Student: What does the starting design look like, and how does it sit?

Tutor: It is a nanobody against a bacterial BMC domain-containing protein, with both chains numbered sequentially.

Target: MFALGFIETQGFTAVFEAIDSACKAANVEVIGKEKLGGGYVTVVIRGDVAAVKAAVEAGVAKVGGLGKLIAGHVIPRPSAAVLSLLPK

Starting nanobody: QVQLVESGGGLVQAGGSLRLSCAASGSVSTILYMGWYRQAPGKERELVAAINLFIGRTYYADSVKGRFTISRDNAKNTVYLQMNSLKPEDTAVYYCAAKILLRPDDYWGQGTQVTVSS

Predicted starting complex, target first:
């Protein structure tokens, strides 16, 4: 059972800080990055619900301290449709 | 597969308003972001506004903040772009786009022309 975490940042440099902090805080996997344009970037991670929550909290704290955070969010039980989008 | 159908473009005088609509069909439950991008002749396509369909957060280019509003009708799987206080520099082809998480290709509409005259 995997949870998904999202960390949305302004700028590409902040996304690396988010990933580093998230991965150091918990056993999670970065499964992608999405660029919206205009400098908006979203990092997607997966793992156990507890691990994803801890990782998102750490990444949000790091990026928020840099002033580049847009949002953090956790989906504890992704639907089958969302799961079908994940790397195999 | 997702299909996007835009409507609502046209010719309008400066200071006027238009409302664009984009109806999504197909595998709509998997769409993470929907948004509007525009491209003027000789320029690169740029983000205008987007909405994260999972959490409801909206995003705007600086050039349109305060003038444009993106919204969604979840029951109709449709997003809208309300464009107020239009300026000639808003003239462009406006494209609806959908981003499905972790897919390499975005889905795009055919585009709708918005022309703002002085």
């Amino acid at each position: 059972m995997f949870a998904l975490g999202f960390i949305e940042t302004q700028g590409f440099t902040a996304v690396f800080e988010a990933i580093d902090s998230a991965c150091k805080a918990a056993n999670v996997e970065v499964i992608g990055k999405e660029k919206l344009g205009g400098g908006y970037v979203t990092v997607v991670i997966r793992g156990d619900v507890a691990a994803v929550k801890a990782a998102v909290e750490a990444g949000v704290a790091k990026v928020g301290g840099l002033g580049k955070l847009i949002a953090g969010h956790v989906i504890p039980r992704p639907s089958a449709a969302v799961l079908s989008l994940l790397p195999k | 597969q997702v299909q996007l159908v835009e409507s609502g473009g046209g010719l309008v005088q400066a200071g006027g308003s238009l409302r664009l609509s984009c109806a999504a069909s197909g595998s709509v439950s998997t769409i993470l972001y929907m948004g509007w991008y525009r491209q003027a002749p000789g320029k690169e396509r740029e983000l205008v506004a987007a909405i994260n369909l999972f959490i409801g957060r909206t995003y705007y280019a600086d050039s349109v903040k305060g003038r444009f509003t993106i919204s969604r009708d979840n029951a109709k799987n449709t997003v809208y772009l309300q464009m107020n206080s239009l300026k000639p520099e808003d003239t462009a082809v406006y494209y609806c786009a959908a981003k499905i998480l972790l897919r390499p290709d975005d889905y795009w509409g055919q585009g709708t022309q918005v022309t703002v005259s002085s």

All structures and binding effects here are predictions from modelled interfaces, not measurements. The binder covers the target's strands and a neighbouring helix. Its Y33, R57 and Y59 make polar contacts with target E8, while its L32, F54 and L101 rest on target F6, I75 and V44 respectively. Each design alters the template, meaning the best design so far.

Student: What's the predicted effect of S29D on binding?

Tutor: Neutral. In CDR1, serine grazes the target's helix at A81, and aspartate grazes A81 and V82. The position seems too peripheral to matter much. The template stays.

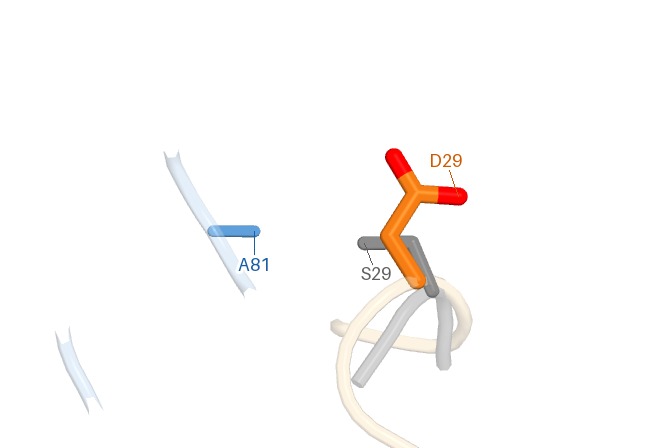
S29D beside target A81, with the old side chain gray, the new one orange and target residues blue. Dashes in these pictures mark polar contacts in a single prediction; only those that persist from model to model count as bonds in the text.

Student: Does Y59R make this a weaker binder?

Tutor: Yes, it's predicted to be weaker. This CDR2 tyrosine hydrogen-bonds to target E8 and lies against L36 and Y40. Arginine yields no reliable pose, so I can only infer that the ring is missed.

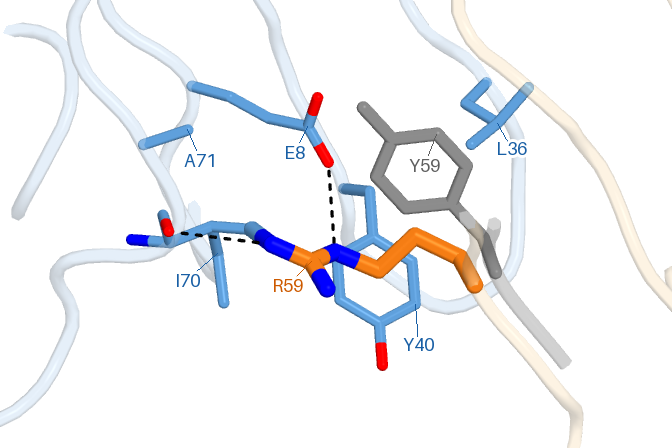
Y59R with target E8, L36, Y40, I70 and A71.

Student: Could Y33H with F54Y give a tighter hold?

Tutor: No, the modelled hold stays similar. In CDR1, histidine keeps tyrosine's hydrogen bond to target T42 but loses the one to E8. In CDR2, the new tyrosine retains target V82 and trades I75 for F6 and L85. Their effects can't be separated, and neither is kept.

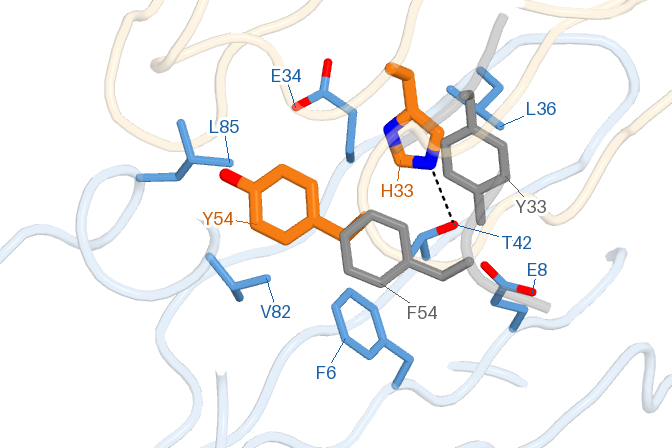
Y33H and F54Y among target F6, E8, T42 and V82.

Student: Would T30A with I55V help or hurt?

Tutor: Neither, really, by prediction. Alanine in CDR1 still meets target L85, and valine in CDR2 still meets H73. The smaller side chains preserve those contacts, and the template is unchanged.

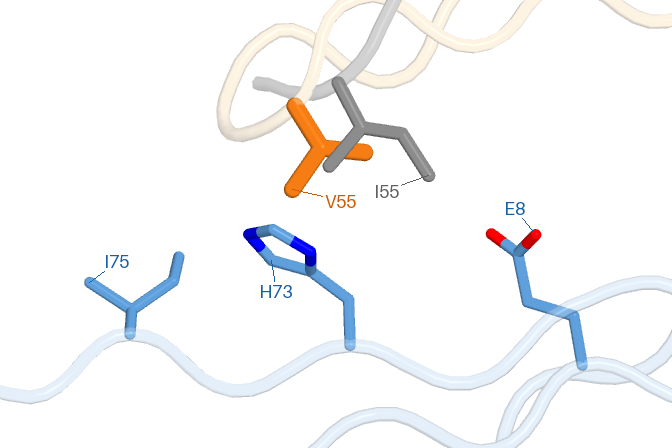
I55V near target E8, H73 and I75.

Student: After I55L with K99S, how well does it bind?

Tutor: Probably less well, the prediction says. I55 rested on target H73, while K99 in CDR3 lay against L36 and hydrogen-bonded to K35's backbone. Serine may be too short for that, but with no dependable pose and paired mutations, the cause is uncertain.

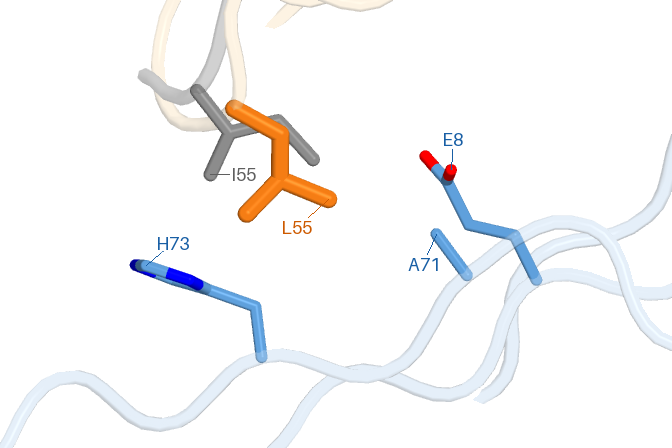
I55L laid onto the earlier pose, near target E8, A71 and H73.

Student: Is I55L alone predicted to strengthen or weaken binding?

Tutor: Neither; predicted binding stays about the same. Leucine meets target H73 as isoleucine does, which points to K99S, or the combination, as the previous problem. We keep the starting template.

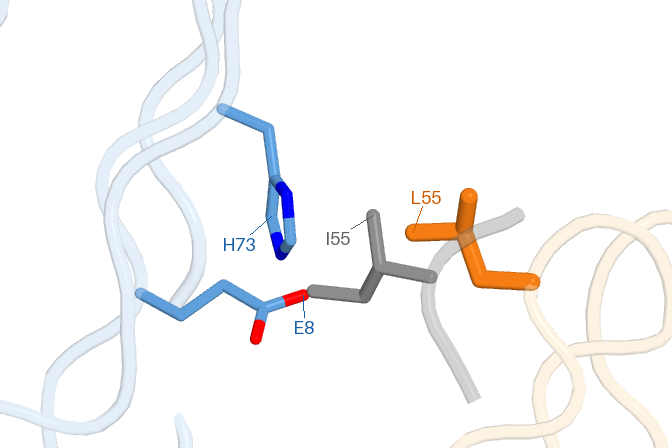
I55L near target E8 and H73.

Student: What's the predicted effect of L32F?

Tutor: Positive, and it becomes the template. Both leucine and phenylalanine at this CDR1 position contact target F6, but an aromatic ring may fit that exposed ring better. CDR3 also shifts, gaining contact with target G32 and E34.

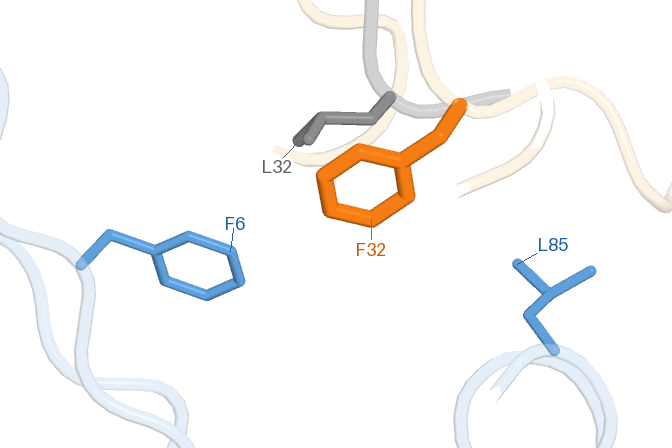
L32F beside target F6 and L85.

Student: Does L102F weaken the binder?

Tutor: Yes, the model has it weaker. This CDR3 leucine sits against target I31, G32, E34 and V44. Phenylalanine keeps the backbone hydrogen bond to E34 and reaches L86 and P87 in a loop, yet may be too bulky. Leucine stays.

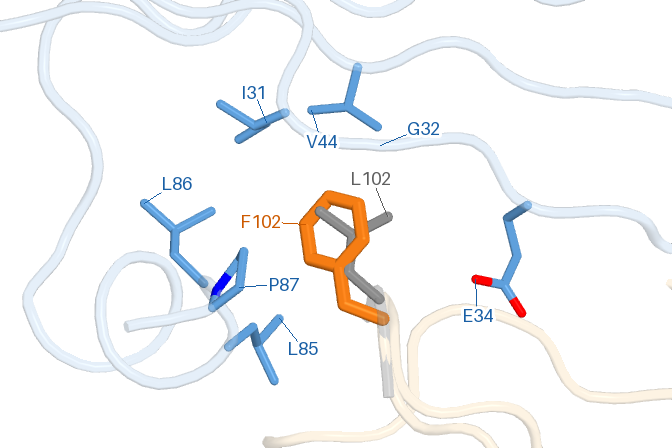
L102F among target I31, V44, L86 and P87.

Student: Could Y33K tighten the hold?

Tutor: No, a much looser hold is predicted. Tyrosine lies against target E34 and L36, whereas lysine gives no trustworthy pose. Despite the nearby acid, a flexible charged chain apparently can't replace the ring.

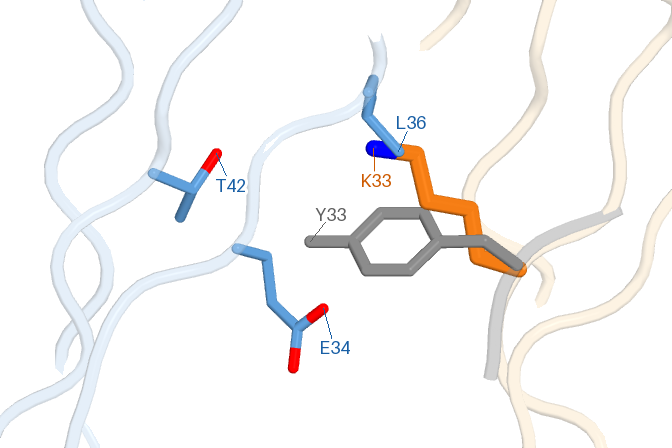
Y33K laid onto the earlier pose, near target E34, L36 and T42.

Student: Would I55V alone help or hurt?

Tutor: It's predicted to help, and joins L32F in the template. Valine keeps the contact with target H73, and binder L101 gains one with target L86. The contacts hardly explain the gain. The earlier neutral design included T30A and lacked L32F, so context may matter.

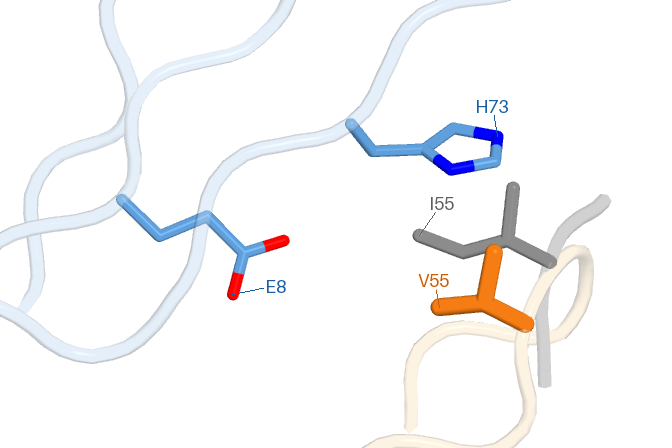
I55V beside target E8 and H73.

Student: After L102F on this template, how well does it bind?

Tutor: Probably far less well, by prediction. Compared with leucine, the ring gains target L86 and loses K33, while binder L101 loses L86. It may be displacing its neighbour. It isn't kept.

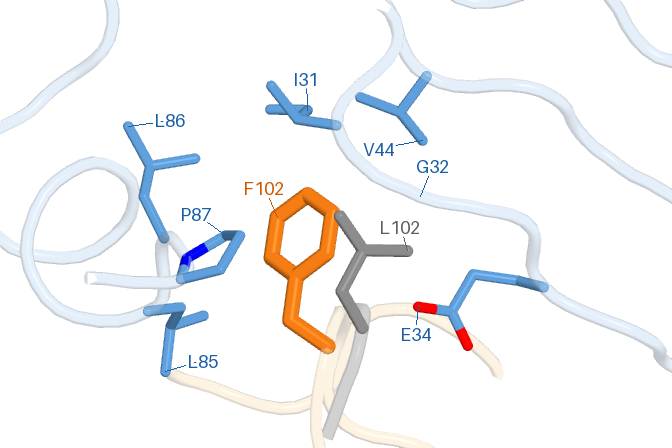
L102F with target I31, E34, V44 and L86.

Student: Is S29D with R57S predicted to strengthen or weaken binding?

Tutor: Predicted to strengthen it, and both enter the template. In CDR2, serine replaces arginine's salt bridge to target E8 with a hydrogen bond and gives up A71. Aspartate only brushes target S79, A81 and V82, while binder F32 gains target E34 and T42. Perhaps the smaller serine lets the binder settle closer. S29D was neutral earlier, but R57S never appears alone, so the credit belongs to the pair.

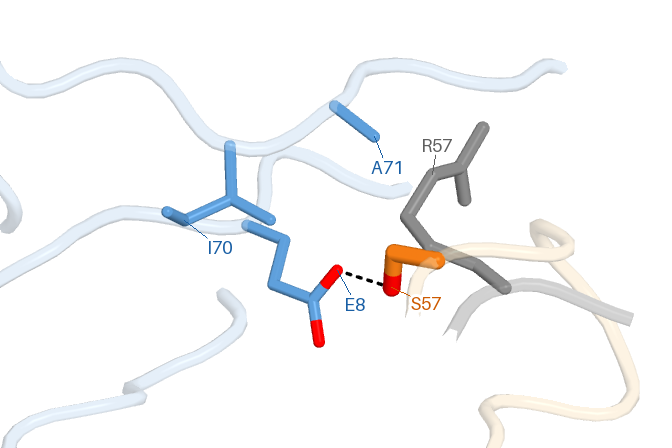
R57S near target E8, I70 and A71.

Student: And the predicted effect of L102F now?

Tutor: Negative. The ring retains leucine's partners and adds target E34, L86 and P87 to its side-chain contacts, but binder K99 loses target L36. Touching more surface evidently needn't mean fitting better.

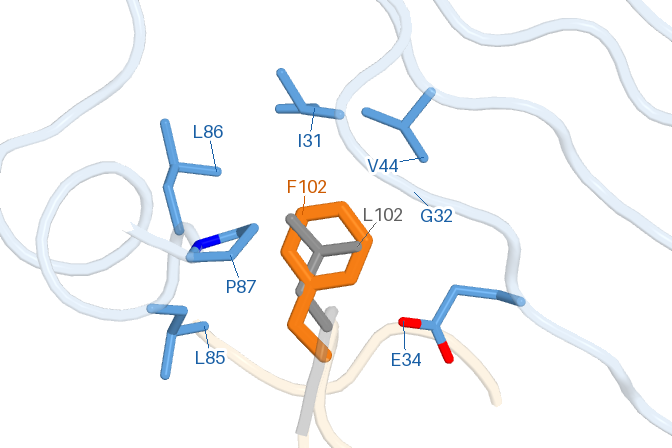
L102F against target I31, E34, L86 and P87.

Student: Does F32Y make it a weaker binder?

Tutor: Yes, much weaker in the prediction. Tyrosine hydrogen-bonds to target E34 but loses phenylalanine's contacts with F6 and T42, and binder Y33 loses its bond to target E8. The hydroxyl seems to draw the ring out of place.

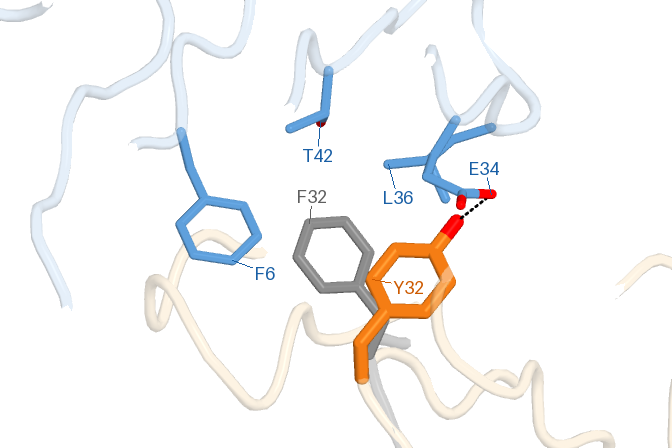
F32Y among target F6, E34, L36 and T42.

Student: Could L101W give a tighter hold?

Tutor: No, the modelled hold is far looser. This CDR3 leucine contacts target F6 and E34. Tryptophan leaves them for L4, I31, V44, V82, L85 and L86, while binder K99, I100 and T58 lose contacts. Its bulk plausibly disturbs the wider fit.

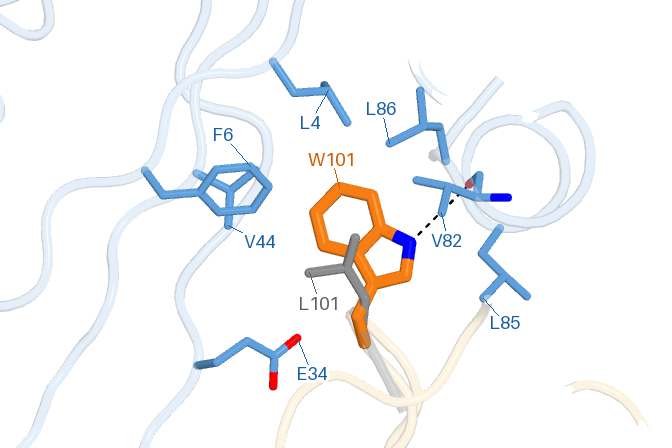
L101W among target L4, F6, V44, V82 and L86.

Student: Would Y33H alone help or hurt?

Tutor: It's predicted to hurt badly. Histidine keeps target L36 but loses tyrosine's hydrogen bond to E8, and binder N52 loses its own. The shorter ring probably can't support that network. Its earlier tolerance came alongside F54Y, on a template that still had R57.

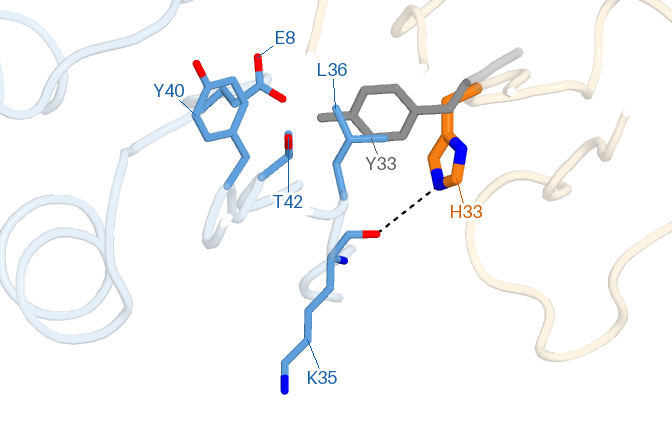
Y33H near target E8, L36 and T42.

Student: After Y59R on this template, how well does it bind?

Tutor: Probably far less well, according to the model. Arginine retains target L36 and Y40 but loses G38, and the binder's framework L47 loses target L36 and G37. Tyrosine's flat ring likely seats this edge better.

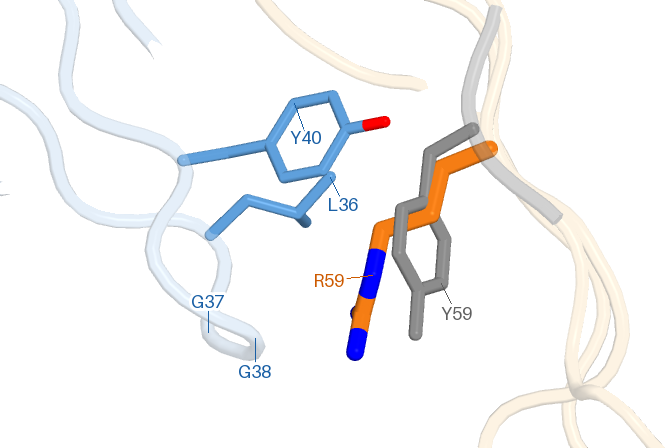
Y59R beside target L36, G37, G38 and Y40.

Student: Which design is best overall?

Tutor: The one carrying S29D, L32F, I55V and R57S. It is predicted to bind far better than the start, with a confidently modelled interface.

Final nanobody: QVQLVESGGGLVQAGGSLRLSCAASGSVDTIFYMGWYRQAPGKERELVAAINLFVGSTYYADSVKGRFTISRDNAKNTVYLQMNSLKPEDTAVYYCAAKILLRPDDYWGQGTQVTVSS

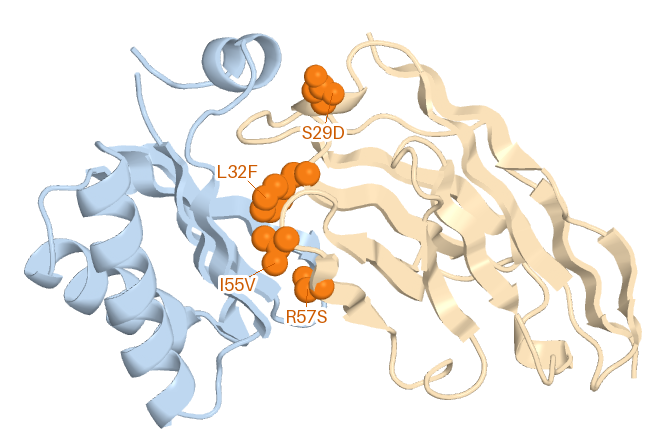
The final complex, target pale blue and binder pale orange, with side chains that differ from the start as orange spheres.

Student: So what does this target want from a binder?

Tutor: The predictions favor close-fitting nonpolar side chains across its strands, with neutral hydrogen-bond donors around its E8. On the binder, that means phenylalanine at 32 against target F6, tyrosines at 33 and 59 against L36, and compact valine at 55 by H73. Binder Y33, N52 and S57 bond to target E8, and no salt bridge seems necessary. Leucines suit 101 and 102, facing target F6 and the I31–V44 patch, and K99 is probably worth keeping.

They disfavor large aromatics at 101 and 102, a hydroxyl on the ring at 32, and positive charges replacing either of those tyrosines. Histidine at 33 also fares poorly on the final template.